# Designing a minibinder for phosphoglycerate mutase

The starting design is an 84-residue minibinder that sits against a gammaproteobacterial phosphoglycerate mutase, using two strands and a long loop. All structures and binding outcomes here come from computation, not measurement.

Target sequence: MIRHGQTNWNKERRVQGQSESTLTTEGREQAARLRSTLGAVGIGKVYCSSSIRTRETAAILFAGLDVEVEYSDALREIFLGPWEGSLYADMEQRFPKSFADFWHRPDAFSLAGAETFGQTQQRGMRELQRIVADAAAPEVAIVSHGVLIKSILCHVEDRPLARLWEPPEMYNCSHSIIGVDGIGTQDRPALRIIRYAGVDISHTDHAQNQSQNQSQSTRTTA

Starting binder: MSEVEELIEYFEKRPNRYLFYRKGRFRVVLEKVDDKRVKVTISVYKKGASPLNPEDKTSISEYMEKEEAYEFLREVYRANEGEE

The predicted pose of the binder on its target:
């Protein structure tokens, strides 16, 4: 899962949500640098948010590759309604409680005409489940947005939405990797975080915990 | 168990190696370096920043012994809970 590159509204500190903005020169360079370290040749399908900024990012990441790109409205950012296009500083003044909740209590964030973080998480998880069930290739890419990606990661690691903004921070063109186990079985596939916004997650600790829960007689190597 | 002690316990168990404190635009992040030491980062976000623009901050980092960092975090909690 990849967050789009820096946009003009990121730089201006404007609320984006589902409104459209464009990549900066720096945002394009971020995507180009990520392409040089991303194993893009091994990616069999791309699922991209329908927003311009994610399409522009994906175009740079996968330029010159013969890979199918599917666009999805379900991968769009949290809808922020009346905040969109305004400065965050103005939203702090005009909507002090909602702004404070957006920062400190995303689980309690409420704004008339906007999505909640819970609604965004449900939308993102439903789309992730569809992408997993599609099983188009051993490795697929998702190009999306900061809140949507973090809300999916919250679900996968059982992190409450109240802690959504905790590190690692979701920098522009950071990438995260979710491992999927049990594809093609009757059981629901298991999801695990391999990489969180450029930070590798220890597999040894995860494997040990799962082995201990599944078998009492098995002595796994630490 | 107090909130700070719950966070410390959670940090000890987390594979991603981060502990996070926030109040207003102020942040403290502890990152595991090894079994004994952590990197402590103190940050202040710029006015009008968004959590979606994590680069919009000024930060200072220091390496500490783990127990020293926990005591520092407890002092941060006490100071912020007792001051307006």
């Amino acid at each position: 899962m990849i967050r789009h590159g820096q946009t003009n509204w990121n730089k201006e500190r404007r609320v984006q949500g589902q409104s459209e903005s464009t990549l900066t020169t720096e945002g394009r360079e971020q995507a180009a640098r990520l392409r040089s370290t991303l194993g893009a040749v091994g990616i069999g399908k791309v699922y991209c948010s329908s927003s311009i900024r994610t399409r522009e990012t994906a175009a740079i990441l996968f330029a010159g590759l013969d890979v199918e790109v599917e666009y999805s409205d379900a991968l769009r950012e949290i809808f922020l309604g009346p905040w969109e296009g305004s400065l965050y500083a103005d939203m702090e003044q005009r909507f002090p409680k909602s702004f404070a909740d957006f920062w400190h209590r995303p689980d309690a964030f409420s704004l008339a005409g906007a999505e909640t973080f819970g609604q965004t998480q449900q939308r993102g998880m439903r789309e992730l489940q569809r992408i997993v069930a599609d099983a188009a290739a051993p490795e697929v890419a998702i190009v999306s947005h900061g809140v949507l990606i973090k809300s999916i990661l919250c679900h996968v690691e059982d992190r409450p939405l109240a802690r959504l903004w905790e590190p690692p921070e979701m920098y522009n063109c950071s990438h995260s990797i979710i491992g999927v186990d049990g594809i093609g079985t009757q059981d629901r596939p298991a999801l695990r975080i391999i990489r969180y916004a450029g930070v590798d997650i220890s597999h040894t600790d995860h494997a040990q915990n799962q082995s201990q829960n599944q078998s009492q007689s098995t002595r796994t190597t630490a | 168990m107090s909130e700070v002690e719950e966070l410390i316990e959670y940090f000890e168990k987390r594979p991603n190696r981060y502990l996070f404190y926030r109040k207003g635009r102020f942040r403290v992040v502890l990152e595991k370096v090894d079994d004994k030491r952590v990197k402590v980062t103190i940050s202040v976000y710029k006015k009008g920043a968004s959590p979606l623009n994590p680069e919009d901050k000024t930060s200072i980092s220091e390496y500490m012994e783990k127990e020293e960092a926990y005591e520092f975090l407890r002092e941060v909690y006490r100071a912020n809970e007792g001051e307006e």

The binder's Tyr18, Phe20 and Val29 rest on target Pro167. In the loop, Pro51 nestles against target Phe102, Trp103 and Trp165, Ser50 hydrogen-bonds to target Tyr88, and Lys57 reaches target Glu169 and Tyr171.

Each trial makes substitutions in the parent sequence, the best binder so far.

## The long loop

Trial 1. Is the K46P variant a stronger binder than the parent sequence?

Prediction: Yes, stronger. Lys46 puts a positive charge beside target Arg13. Proline keeps the contact without the charge, plausibly relieving repulsion. The binder shifts, gaining a backbone hydrogen bond from Ala49 to target Trp103 while losing bonds to target Glu169 and Asn10. K46P is kept.

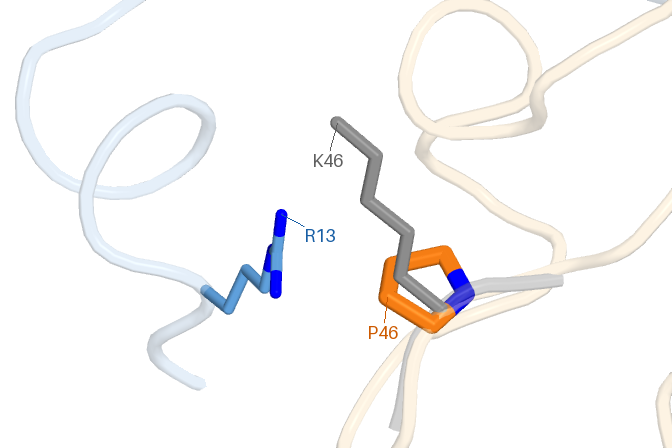
K46P beside target Arg13, with the old side chain gray, the new one orange and target residues blue. The close-ups each come from a single predicted structure, whose polar contacts are dashed; the discussion ignores those that don't recur across predictions.

Trial 2. Suppose S50T were introduced. What would happen to binding?

Prediction: It would probably weaken. Threonine still touches target Tyr88 but loses serine's hydrogen bond, and the binder shifts. The added methyl may misalign the hydroxyl.

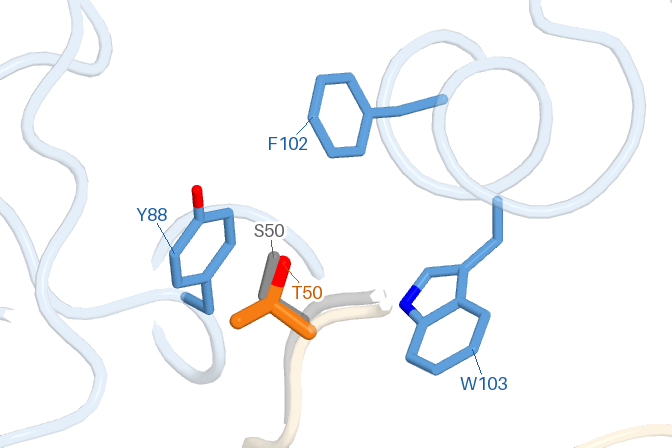
S50T with target Tyr88, Phe102 and Trp103.

Trial 3. Would you expect G48M, S50Y, P51L and L52Y to help the binder engage?

Prediction: No, they should greatly hinder engagement. The binder sits differently, and none of these positions holds a lasting contact. Ser50's bond to target Tyr88 and the packing of Pro51 and Leu52 against target Trp165 disappear, suggesting the bulkier loop no longer fits.

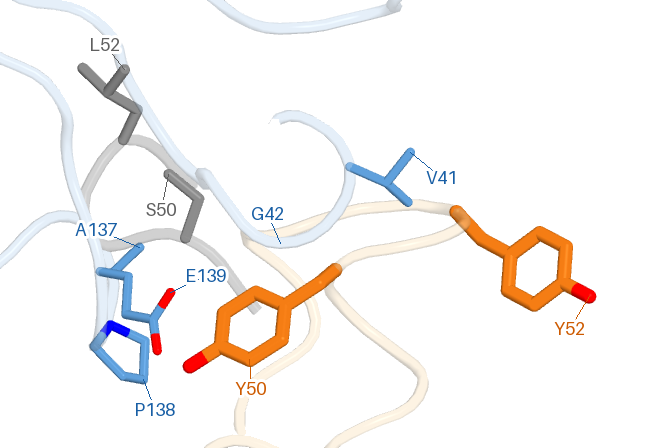
L52Y and S50Y near target Val41, Pro138 and Glu139, with the old binder laid onto the new pose.

## Around target Arg163 and Glu169

Trial 4. How do N16E and R27Q change affinity?

Prediction: They probably raise it. Asn16 has no regular partner, whereas Glu16 forms a salt bridge with target Arg163. Position 27 trades a salt bridge with target Glu169 for a hydrogen bond. The new charge pair may explain the gain, but neither substitution is tested alone. Both are kept.

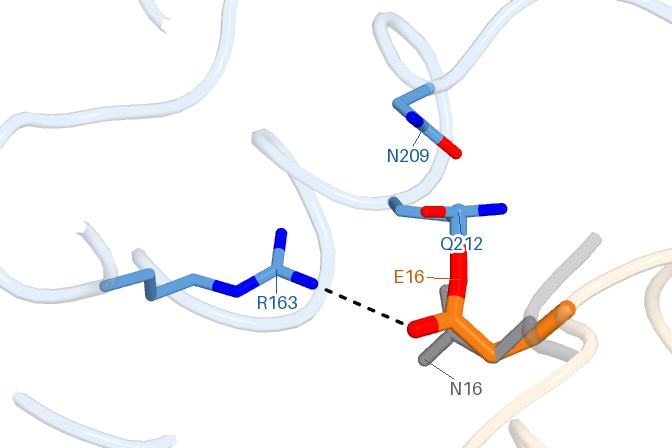
N16E with target Arg163, Asn209 and Gln212.

Trial 5. What impact do L7I, R14Y, E16K and R17Q have on binding strength?

Prediction: It decreases. Lys16 replaces the salt bridge with a like charge near target Arg163, the likeliest cause. Gln17 loses a glancing contact with target Val199 and Asp200, while positions 7 and 14 remain unengaged.

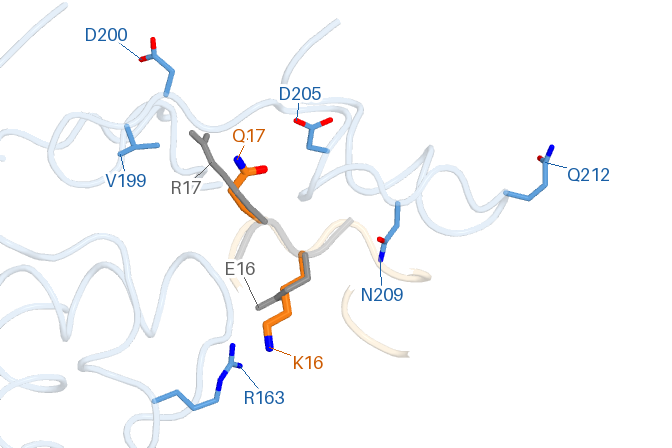
E16K and R17Q with target Arg163, Val199 and Asp200.

Trial 6. Do E16D, Y18L, Q27E and P51T hurt or help binding?

Prediction: They hurt greatly. No reliable bound arrangement emerges, so explanations are tentative. Glu27 could repel target Glu169, and replacing Tyr18 and Pro51 may disturb packing on target Pro167 and Trp103, respectively.

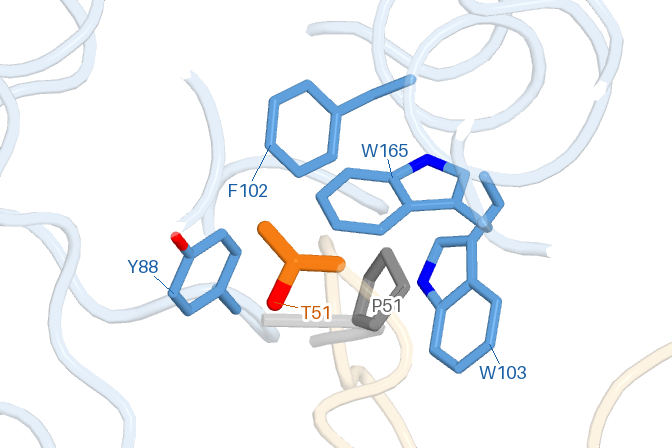
P51T overlaid on the earlier pose, with target Tyr88, Phe102, Trp103 and Trp165.

## The target's aromatic patch

Trial 7. Is the S50T variant stronger than the present parent sequence?

Prediction: No, much weaker. Threonine adds contacts with target Phe99 and Trp103 but again loses the Tyr88 hydrogen bond, and binder Pro51 leaves target Phe102. Extra packing apparently cannot compensate.

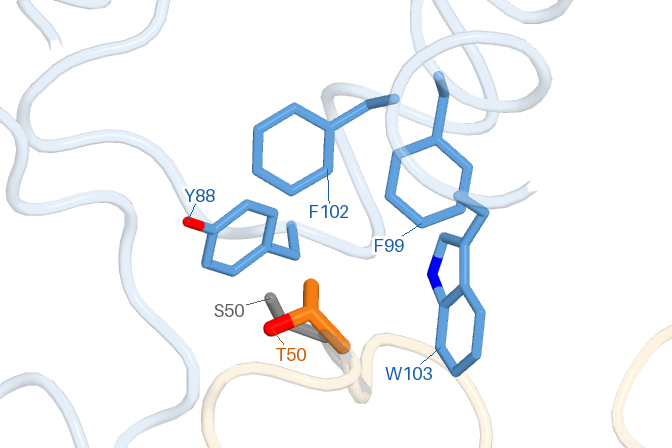
S50T with target Tyr88, Phe99, Phe102 and Trp103.

Trial 8. Suppose R22F and P51A were introduced. What would happen to binding?

Prediction: It would probably weaken sharply. Phe22 preserves packing on target Trp103 and His104 and adds a backbone hydrogen bond. However, Ala51 reaches only Trp165 of proline's aromatic partners, and hydrogen bonds to target Tyr88, Glu169 and Tyr171 vanish. Proline's ring may both fill the patch and brace the loop.

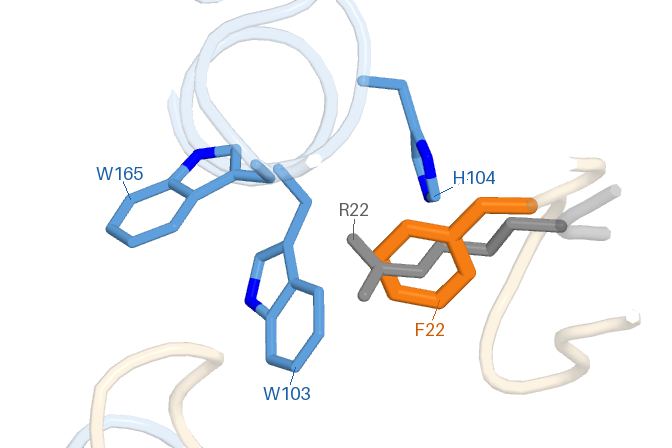
R22F with target Trp103, His104 and Trp165.

## The loop near target Tyr171 and nearby contacts

Trial 9. Would you expect E16K, G24Y, N53M and P54A to help engagement?

Prediction: No, they should hinder it severely. Tyr24 gains a hydrogen bond to target Glu92, but Lys16 loses the Arg163 salt bridge. Met53 swaps a hydrogen bond to target Asn10 for packing on Arg13 and Tyr88, and Ala54 loses contact with target Tyr171. Hydrogen bonds from binder Ser50 and Lys57 also go, so the damage may be cumulative.

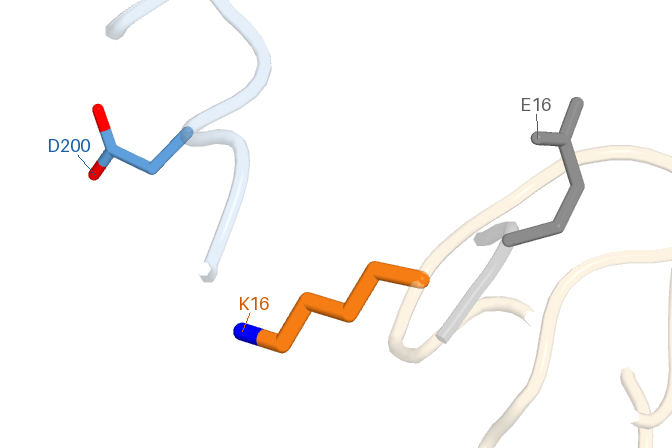
E16K near target Asp200, with the old binder laid onto the new pose.

Trial 10. How do A49R, N53L, P54L and K57E change affinity?

Prediction: They probably lower it greatly. The variant has no dependable placement. Glu57 would put a negative charge where lysine pairs with target Glu169, and Leu53 cannot reproduce asparagine's side-chain bond to target Asn10. Either could contribute.

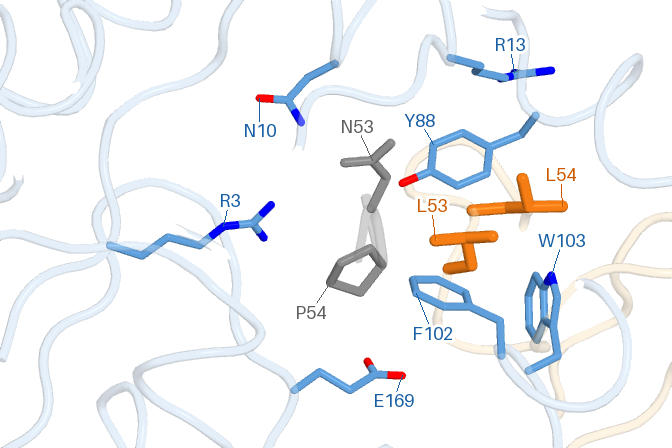
P54L and N53L overlaid on the earlier pose, with target Arg3, Asn10, Arg13 and Glu169.

Trial 11. What impact do P54M and K57R have on binding strength?

Prediction: It decreases. Met54 adds packing on target Met170, and Arg57 keeps the Glu169 salt bridge but loses the hydrogen bond to Tyr171. Binder Glu55 also releases target Tyr171 and Asn172. Preserving charge seems insufficient here.

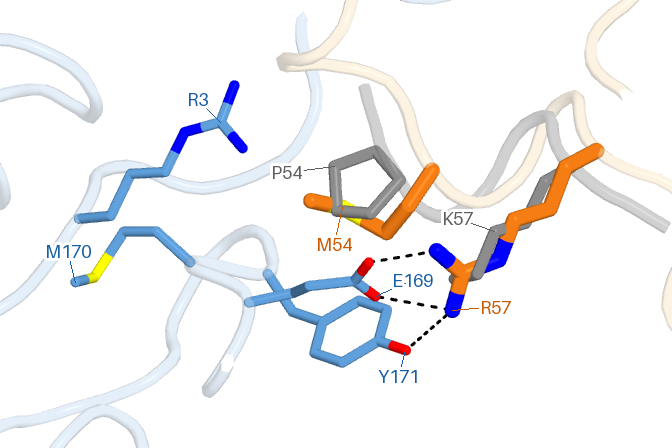
P54M and K57R with target Glu169, Met170 and Tyr171.

Trial 12. Do G48Q and K57V hurt or help binding?

Prediction: They hurt greatly, leaving the binder's position uncertain. Valine cannot make lysine's polar bonds to target Glu169 and Tyr171. Glutamine may also strain the loop where Gly48 skims target Tyr88 and Ala89.

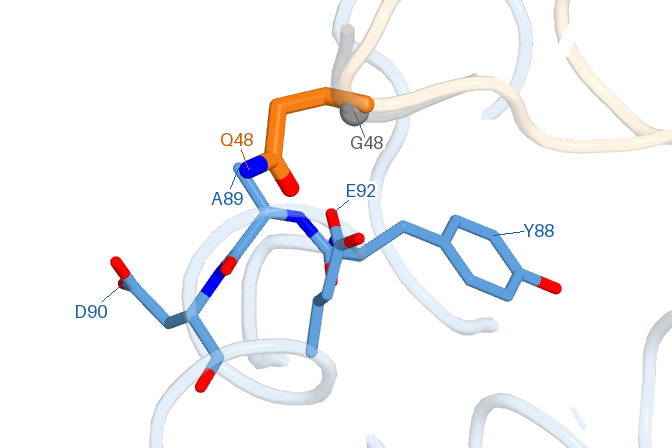
G48Q overlaid on the earlier pose, with target Tyr88, Ala89 and Glu92.

## The strands and their surroundings

Trial 13. Is the variant with F20Y and G48Y a stronger binder?

Prediction: No, much weaker. Tyr20 retains packing on target Glu166 and Pro167. Tyr48 settles against target Ala89 and Glu92, while binder Lys57 loses its bond to target Tyr171. Replacing glycine may distort the loop, though the paired substitutions leave this unresolved.

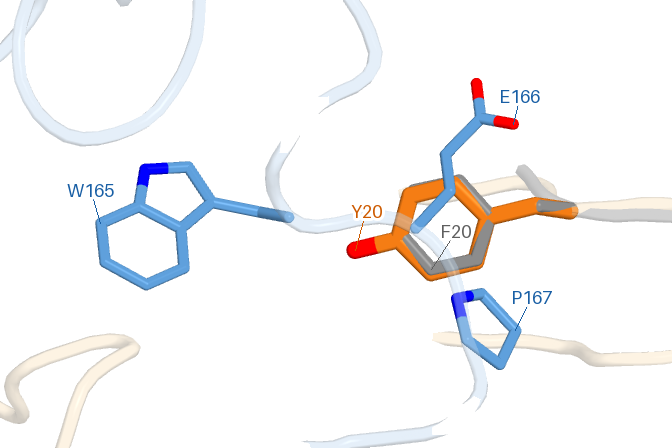
F20Y with target Trp165, Glu166 and Pro167.

Trial 14. Suppose K32R were introduced. What would happen to binding?

Prediction: Probably little change. Neither side chain engages the target consistently, and the parent sequence stays.

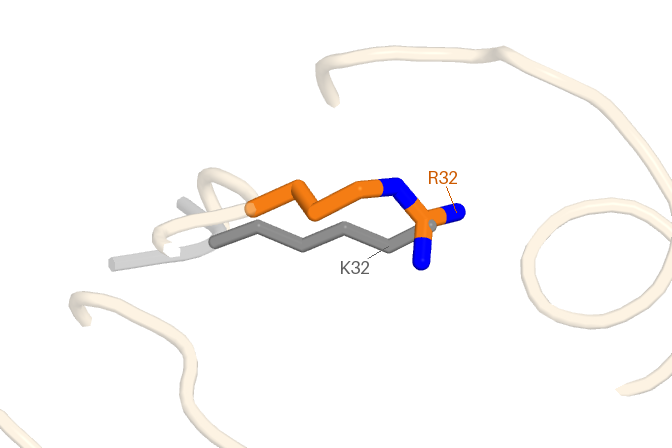
K32R, with no target residue close enough to draw.

Trial 15. Would you expect Y10R, R14K, L52A and I60V to help engagement?

Prediction: Yes, they should help. Unlike the unengaged Tyr10, Arg10 forms a salt bridge with target Glu166, despite lying against the like-charged Arg163. Ala52 gives up target Gly146 and Val147 but retains Trp165 packing and a backbone bond to Arg3. Binder Glu55 gains a salt bridge with target Arg3, while positions 14 and 60 remain unengaged. The new charge pairs may explain the gain, though no substitution is isolated. All are kept.

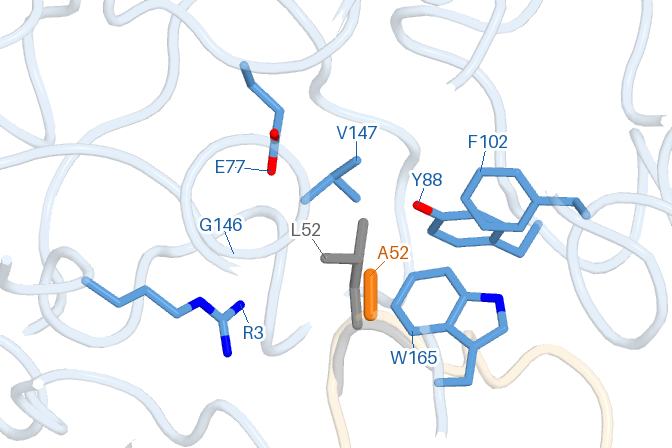
L52A with target Arg3, Gly146, Val147 and Trp165.

## What this target wants

The best design carries Y10R, R14K, N16E, R27Q, K46P, L52A and I60V. It has a confidently modelled interface and is predicted to bind far better than the start.

Final binder: MSEVEELIERFEKKPERYLFYRKGRFQVVLEKVDDKRVKVTISVYPKGASPANPEDKTSVSEYMEKEEAYEFLREVYRANEGEE

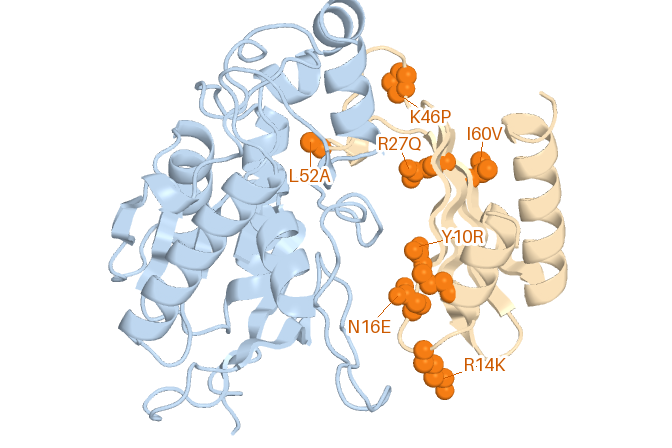
The final complex, with target pale blue, binder pale orange and changed side chains as orange spheres.

The predictions favor a compact loop: Ser50 hydrogen-bonding to target Tyr88, Pro51 against the aromatic patch, and Pro54 and Lys57 at target Glu169 and Tyr171. Alanine suffices at 52, and aromatic Tyr18 and Phe20 cover target Pro167.

They also favor complementary charges, pairing binder Glu16, Arg10, Glu55 and Asp56 with target Arg163, Glu166, Arg3 and Arg13, respectively. Neutral Pro46 suits its place beside target Arg13, and Gln27 offers a hydrogen bond to target Glu169.

The predictions argue against threonine at 50, lysine at 16, acids facing target Glu169, and replacing Gly48, Pro51, Pro54 or Lys57. Of these, only S50T is tested alone, so the other cautions are less certain.